Biochemist: The target is a bacterial DUF6794 domain-containing protein: MSDEVRWPRTVDQAVGVLLGLLPEDQKAKIAAMAECDLIMLHFGLGAWIRSHFGLWSGNEALLADTGTRHADDAAMVIIEALWRRLREAVVKVH

The starting binder is a nanobody, numbered sequentially along its chain: EVQLVESGGGLVQPGGSLTLSCAASGSDFSLYDMAWYRQAPGKKRELVAGIEVGRHTKYMDSVKGRFTISRDNAKNSVYLQMNSLRAEDTAVYYCAAFLRTTPDFIGYWGQGTLVTVSS

Computed backbone of the complex, before any changes:
Amino acid sequence: MSDEVRWPRTVDQAVGVLLGLLPEDQKAKIAAMAECDLIMLHFGLGAWIRSHFGLWSGNEALLADTGTRHADDAAMVIIEALWRRLREAVVKVH
Amino acid sequence: EVQLVESGGGLVQPGGSLTLSCAASGSDFSLYDMAWYRQAPGKKRELVAGIEVGRHTKYMDSVKGRFTISRDNAKNSVYLQMNSLRAEDTAVYYCAAFLRTTPDFIGYWGQGTLVTVSS
């Protein structure tokens, strides 16, 4: 029962989880991607997000927070938000 | 880590068929989601089709109904059956593998195999 409650319920929470899990070299590679190329992550990071954040399994709160009705679209919203956060972090690192 | 080798590309007439193969080695293939991407001259690399560990498949609209992706975990291989080929399908086709058990958003990529669809 309690294990299902550990899914992130918002895009911000989902991004926070990813920031903690991703190796630094992979974060840097994502930050260097153009926005139009983020679709290349659909089956890598996107598939992981869909399965591990419960987007196929009833995490309706996260779906609603992404503003989407499909796990595919929700994962891409989360990836774009992660990408934006990583680009902000790169700009501020000195 | 996993190493990927594509094969099966070649020259084919419009309306023809090809089967692409991607052989994986160096790691437990059953842990990876697999996908095919392609890149035509002067264009950006695009997703074609993917197949997850659980066998859930995804096809881009441009190939739906014409291409079929499948995997054979016993042979550590993924396949792309391409039917009703068009000139627009001409591209280098890349196999990609993504580790299911941890985020692996960059993935592992093969060298590519060229498919040319021409009269």

Structural biologist: Every structure and effect on binding here is computed rather than measured.

Biochemist: Is the binder's G50F variant a gain, a loss or neutral?

Structural biologist: A predicted loss. This CDR2 glycine grazes target F43, and with phenylalanine the binder cannot be placed reliably. There may be no room for a ring.

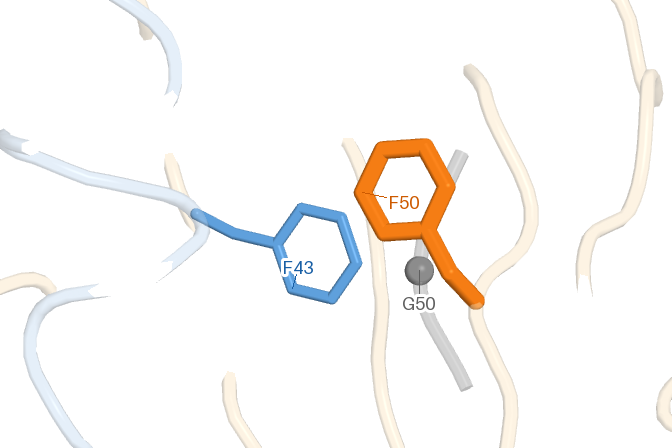
G50F beside target F43, with the old residue in gray, the new in orange and the target in blue. Only one of the repeated predictions is pictured each time, with dashes for its possible hydrogen bonds; the discussion ignores those that don't recur across predictions.

Biochemist: Does T101F bind more poorly than the parent sequence, as my colleague thinks?

Structural biologist: No, predicted binding is comparable. In CDR3, threonine only brushes target W48, whereas phenylalanine rests against W48 and H52. But binder F105 loses contact with target Q26 and I30, perhaps offsetting that. Threonine stays.

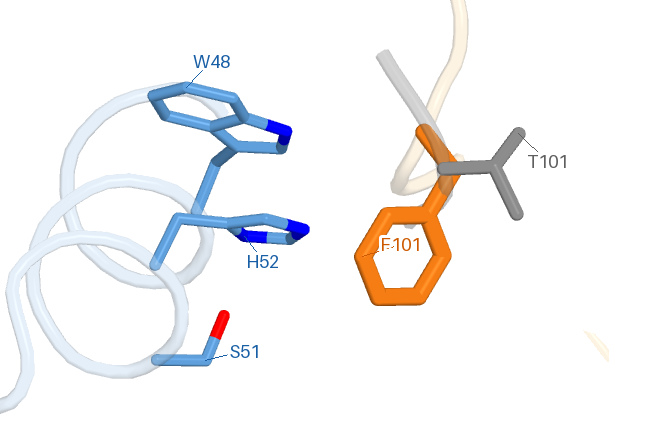
T101F with target W48, S51 and H52.

Biochemist: What is the impact of F98R together with D104G?

Structural biologist: Predicted binding strength decreases, and no dependable pose emerges. In the parent's CDR3, F98 lies against target F43 and G44, while D104 skims target Q26 and G44. Putting a charge on a nonpolar patch could be costly, as could loosening the loop with glycine, but the effects cannot be separated.

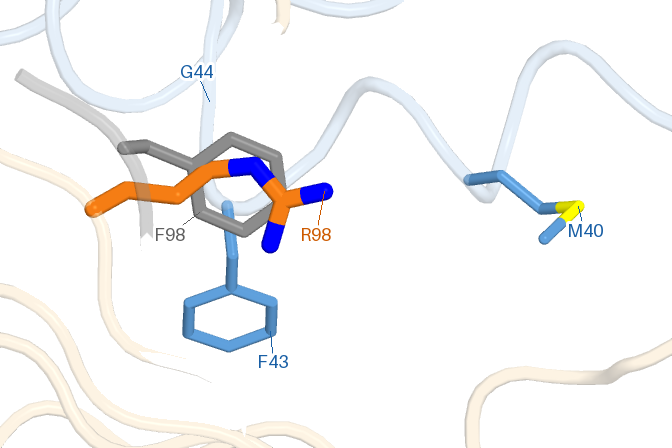
F98R with target M40, F43 and G44.

Biochemist: Does F98Y strengthen or weaken the complex?

Structural biologist: It strengthens the modelled complex greatly and enters the parent sequence. Tyrosine preserves the ring's packing against target F43 and G44. Elsewhere, binder E52 gains contact with target A47 and a hydrogen bond to W56, though it also nears the like-charged D72. The added hydroxyl has no evident partner, so the benefit may come from subtly different seating.

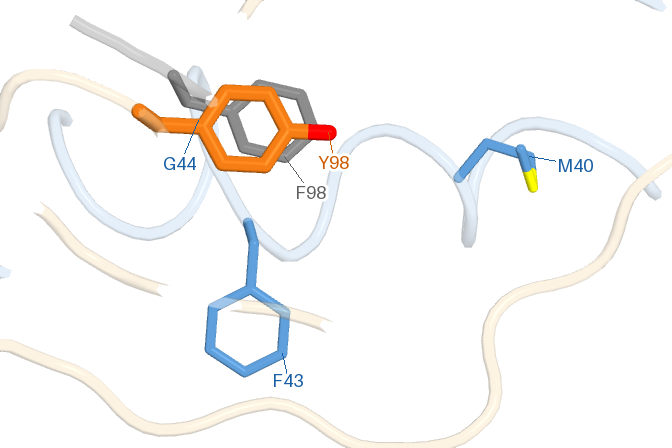
F98Y with target M40, F43 and G44.

Biochemist: How would you label K58Y: gain, loss or neutral?

Structural biologist: A predicted gain, and it is carried forward. Lysine at this CDR2 position already meets target H42 and F43. Tyrosine keeps both and adds D72, probably because a broad ring covers this aromatic surface better than a flexible chain.

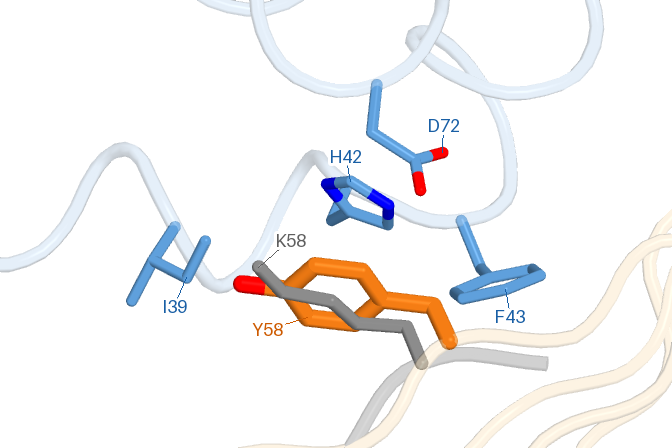
K58Y with target I39, H42, F43 and D72.

Biochemist: My colleague expects E52A with F105Y to bind more poorly than the parent sequence. Do you agree?

Structural biologist: Yes, far more poorly in the prediction, and the pose shifts. Alanine in CDR2 gives up glutamate's salt bridge to target R50 and hydrogen bond to W56. In CDR3, F105 packs against target Q26, K29, I30 and L41, whereas tyrosine lies against L21, L22, L45 and W48. Either substitution could be responsible.

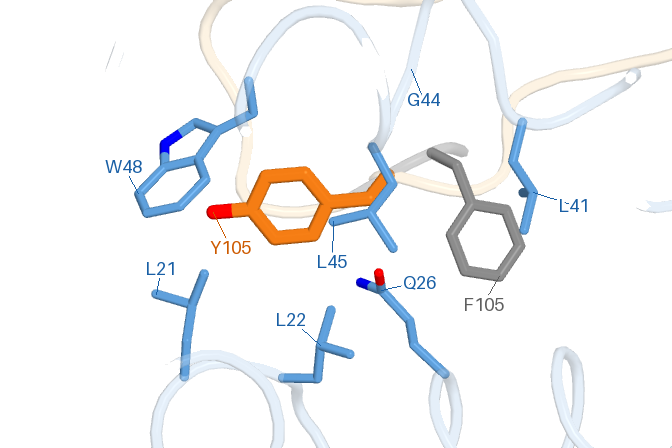
F105Y with target L21, L22, Q26, L41, L45 and W48.

Biochemist: What does P103M do to binding strength?

Structural biologist: Computed binding strength falls sharply. This CDR3 proline sits against target L22 and W48, while methionine reaches L21, L22 and P23 and leaves the tryptophan. Proline's rigid ring probably both fits W48 and holds the loop in shape.

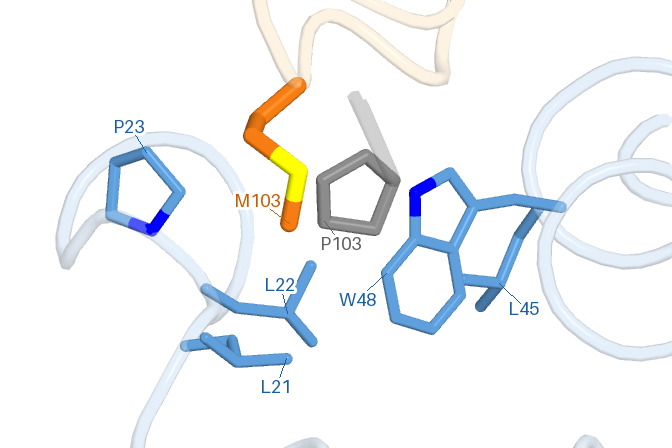
P103M with target L21, L22, P23 and W48.

Biochemist: Is the complex stronger or weaker with T102F?

Structural biologist: Much weaker, as modelled. The CDR3 threonine lightly touches target W48, and phenylalanine instead finds L21 and P23. Meanwhile, the salt bridge from binder K44 to target D37 disappears, as does packing on target A47. Accommodating the ring seems to disturb the wider interface.

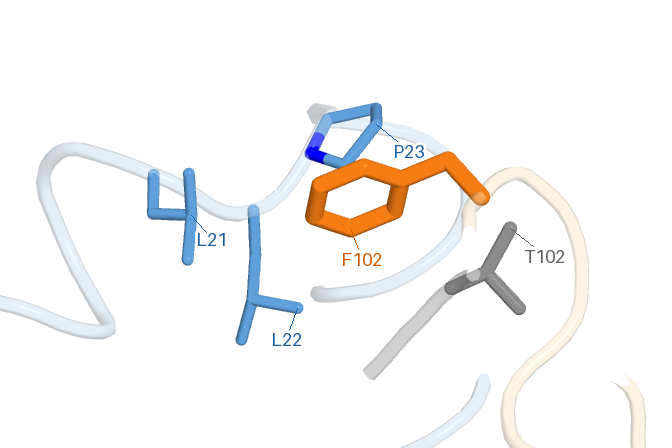
T102F with target L21, L22 and P23, the old binder overlaid on the new pose.

Biochemist: Gain, loss or neutral for D33K?

Structural biologist: A large predicted loss. Aspartate in CDR1 packs against target A47, but lysine hardly reaches A47 or F43. The binder shifts, and its salt bridges to target D37 and R50 both break. A longer, positive side chain may be unwelcome near the helix bearing R50.

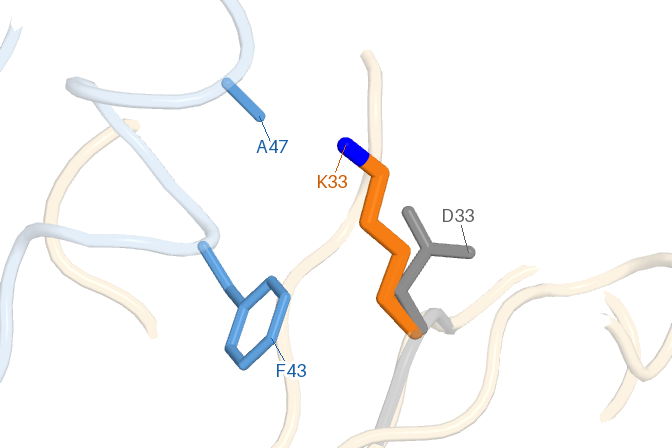
D33K with target F43 and A47, the old binder overlaid on the new pose.

Biochemist: Is my colleague right that R100A with I106S binds more poorly than the parent sequence?

Structural biologist: No, it is predicted to bind more strongly, and both CDR3 substitutions are kept. Alanine surrenders most of arginine's contact with target H52. Serine hydrogen-bonds to target Q26, which isoleucine only brushes, and binder F105 gains target L45. Smaller side chains may let the loop settle, though neither can be credited alone.

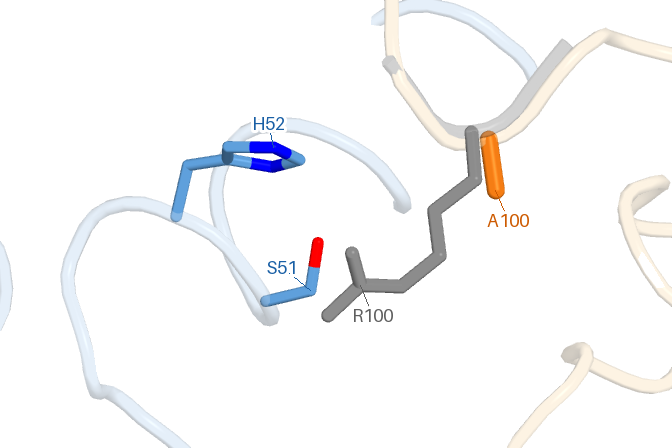
R100A with target S51 and H52.

Biochemist: How does F105I affect binding strength?

Structural biologist: Predicted strength is essentially unaffected, so phenylalanine stays. Isoleucine still packs against target Q26, K29, I30, L41 and L45, suggesting that this site needs hydrophobic bulk more than aromaticity. Its backbone gains a hydrogen bond to Q26 as binder S106 loses one.

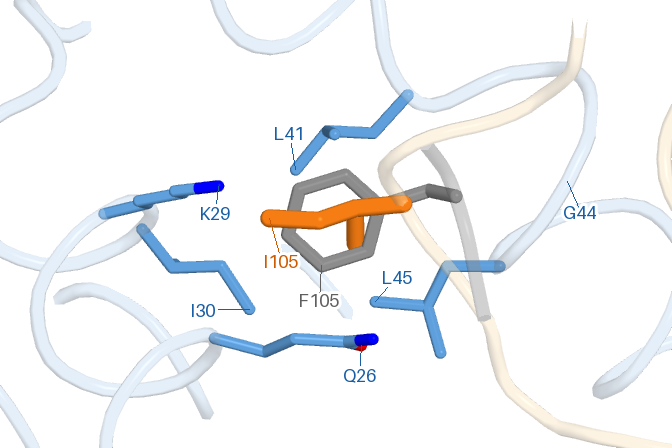
F105I with target Q26, K29, I30, L41, G44 and L45.

Biochemist: Does E52D with D104H strengthen or weaken the complex?

Structural biologist: The pair weakens the modelled complex greatly. Aspartate at 52 keeps the charge but seems too short for target R50 and W56, and rests on F43 instead. Histidine at 104 trades a hydrogen bond to target Q26 for packing against P23 and Q26. Both remove polar links, so either may contribute.

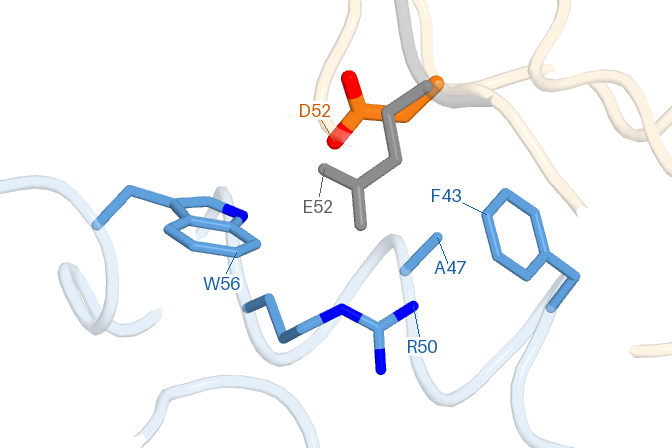
E52D with target F43, A47, R50 and W56.

Biochemist: Would you call H56M a gain, a loss or neutral?

Structural biologist: A predicted loss. Either side chain at this CDR2 position contacts target W56, so the local contacts do not explain it. Binder Y58 and M60 do lose their packing on target D72 and I39, respectively, which may matter.

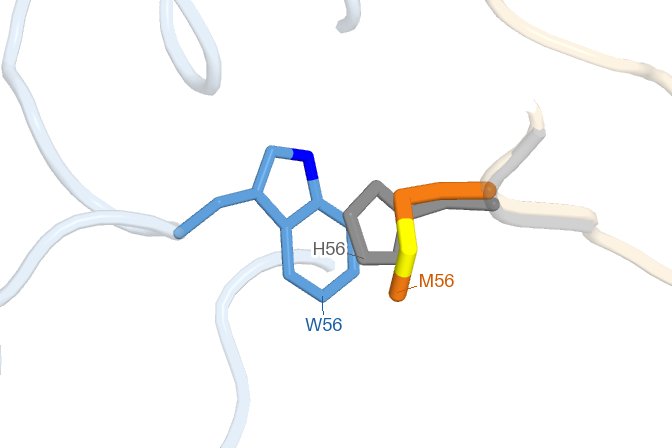
H56M with target W56.

Biochemist: My colleague suspects M34Y binds more poorly than the parent sequence. What is your opinion?

Structural biologist: Computed binding is comparable, and methionine stays. Both residues at this CDR1 position only graze target F43, so the ring appears to add nothing to the interface.

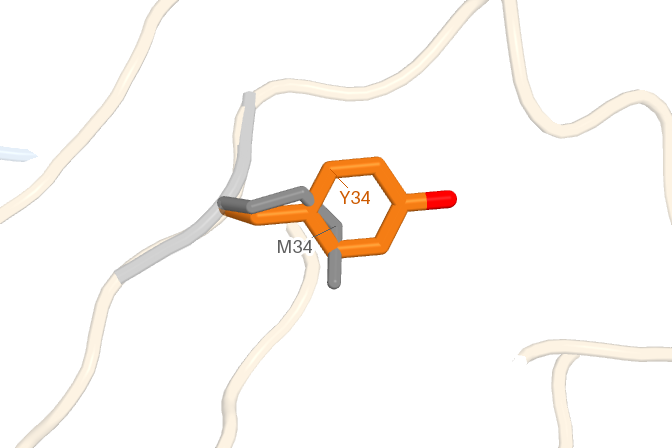
Close-up of M34Y on the binder.

Biochemist: What impact does T57D have?

Structural biologist: Expected binding strength is about the same, so it is not kept. Threonine and aspartate at this CDR2 position both scarcely reach target D72, presumably too marginal a contact for repulsion to count.

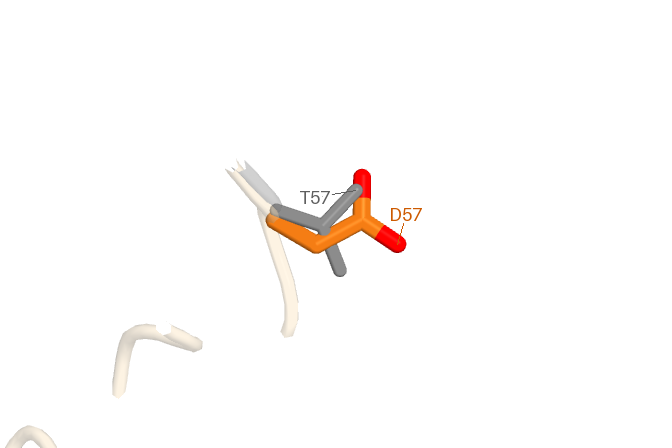
Close-up of T57D on the binder.

Biochemist: Does T57R strengthen or weaken the complex?

Structural biologist: Neither, by prediction, and threonine remains. Arginine also just skims target D72 and forms no salt bridge. With opposite charges faring alike, this side chain probably contributes little.

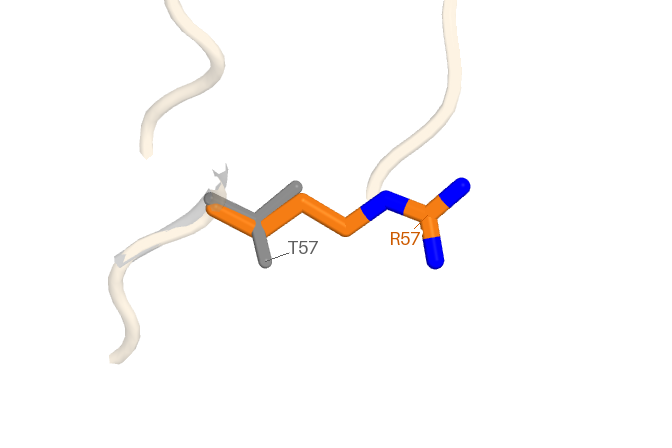
Close-up of T57R on the binder.

Biochemist: Which variant ranks best overall?

Structural biologist: The one carrying K58Y, F98Y, R100A and I106S, which has a confidently modelled interface and is predicted to bind far better than the start: EVQLVESGGGLVQPGGSLTLSCAASGSDFSLYDMAWYRQAPGKKRELVAGIEVGRHTYYMDSVKGRFTISRDNAKNSVYLQMNSLRAEDTAVYYCAAYLATTPDFSGYWGQGTLVTVSS

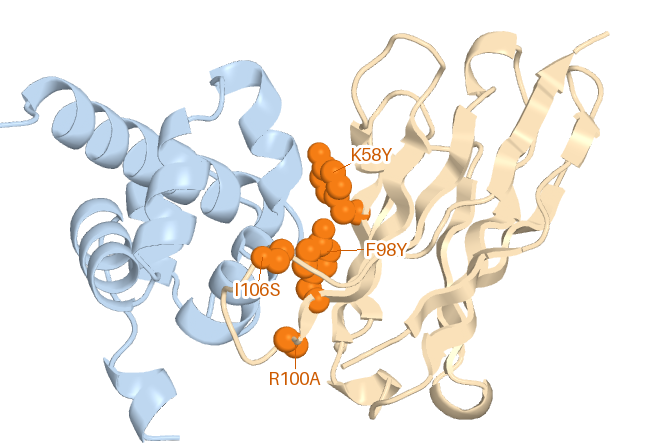
The final complex, with the target in pale blue, the binder in pale orange and the substituted side chains as orange spheres.

Biochemist: What does this target want from a binder?

Structural biologist: The predictions favor tyrosines at binder 58 and 98 around target F43, with glycine left at binder 50. In CDR3, they favor proline at 103 against target L22 and W48, and phenylalanine or isoleucine at 105 against target I30, L41 and L45. The best variant also has a small residue at 100, hydrogen bonds from D104 and S106 to target Q26, histidine at 56 against target W56, and salt bridges from K44 and E52 to target D37 and R50.

They disfavor phenylalanine at binder 50 or 102, lysine at 33, and methionine at 56 or 103. Shortening binder E52 or placing arginine at 98 also looks risky, though those changes appear only alongside others. Extra contact at one spot seems to help only when the rest of the interface stays seated.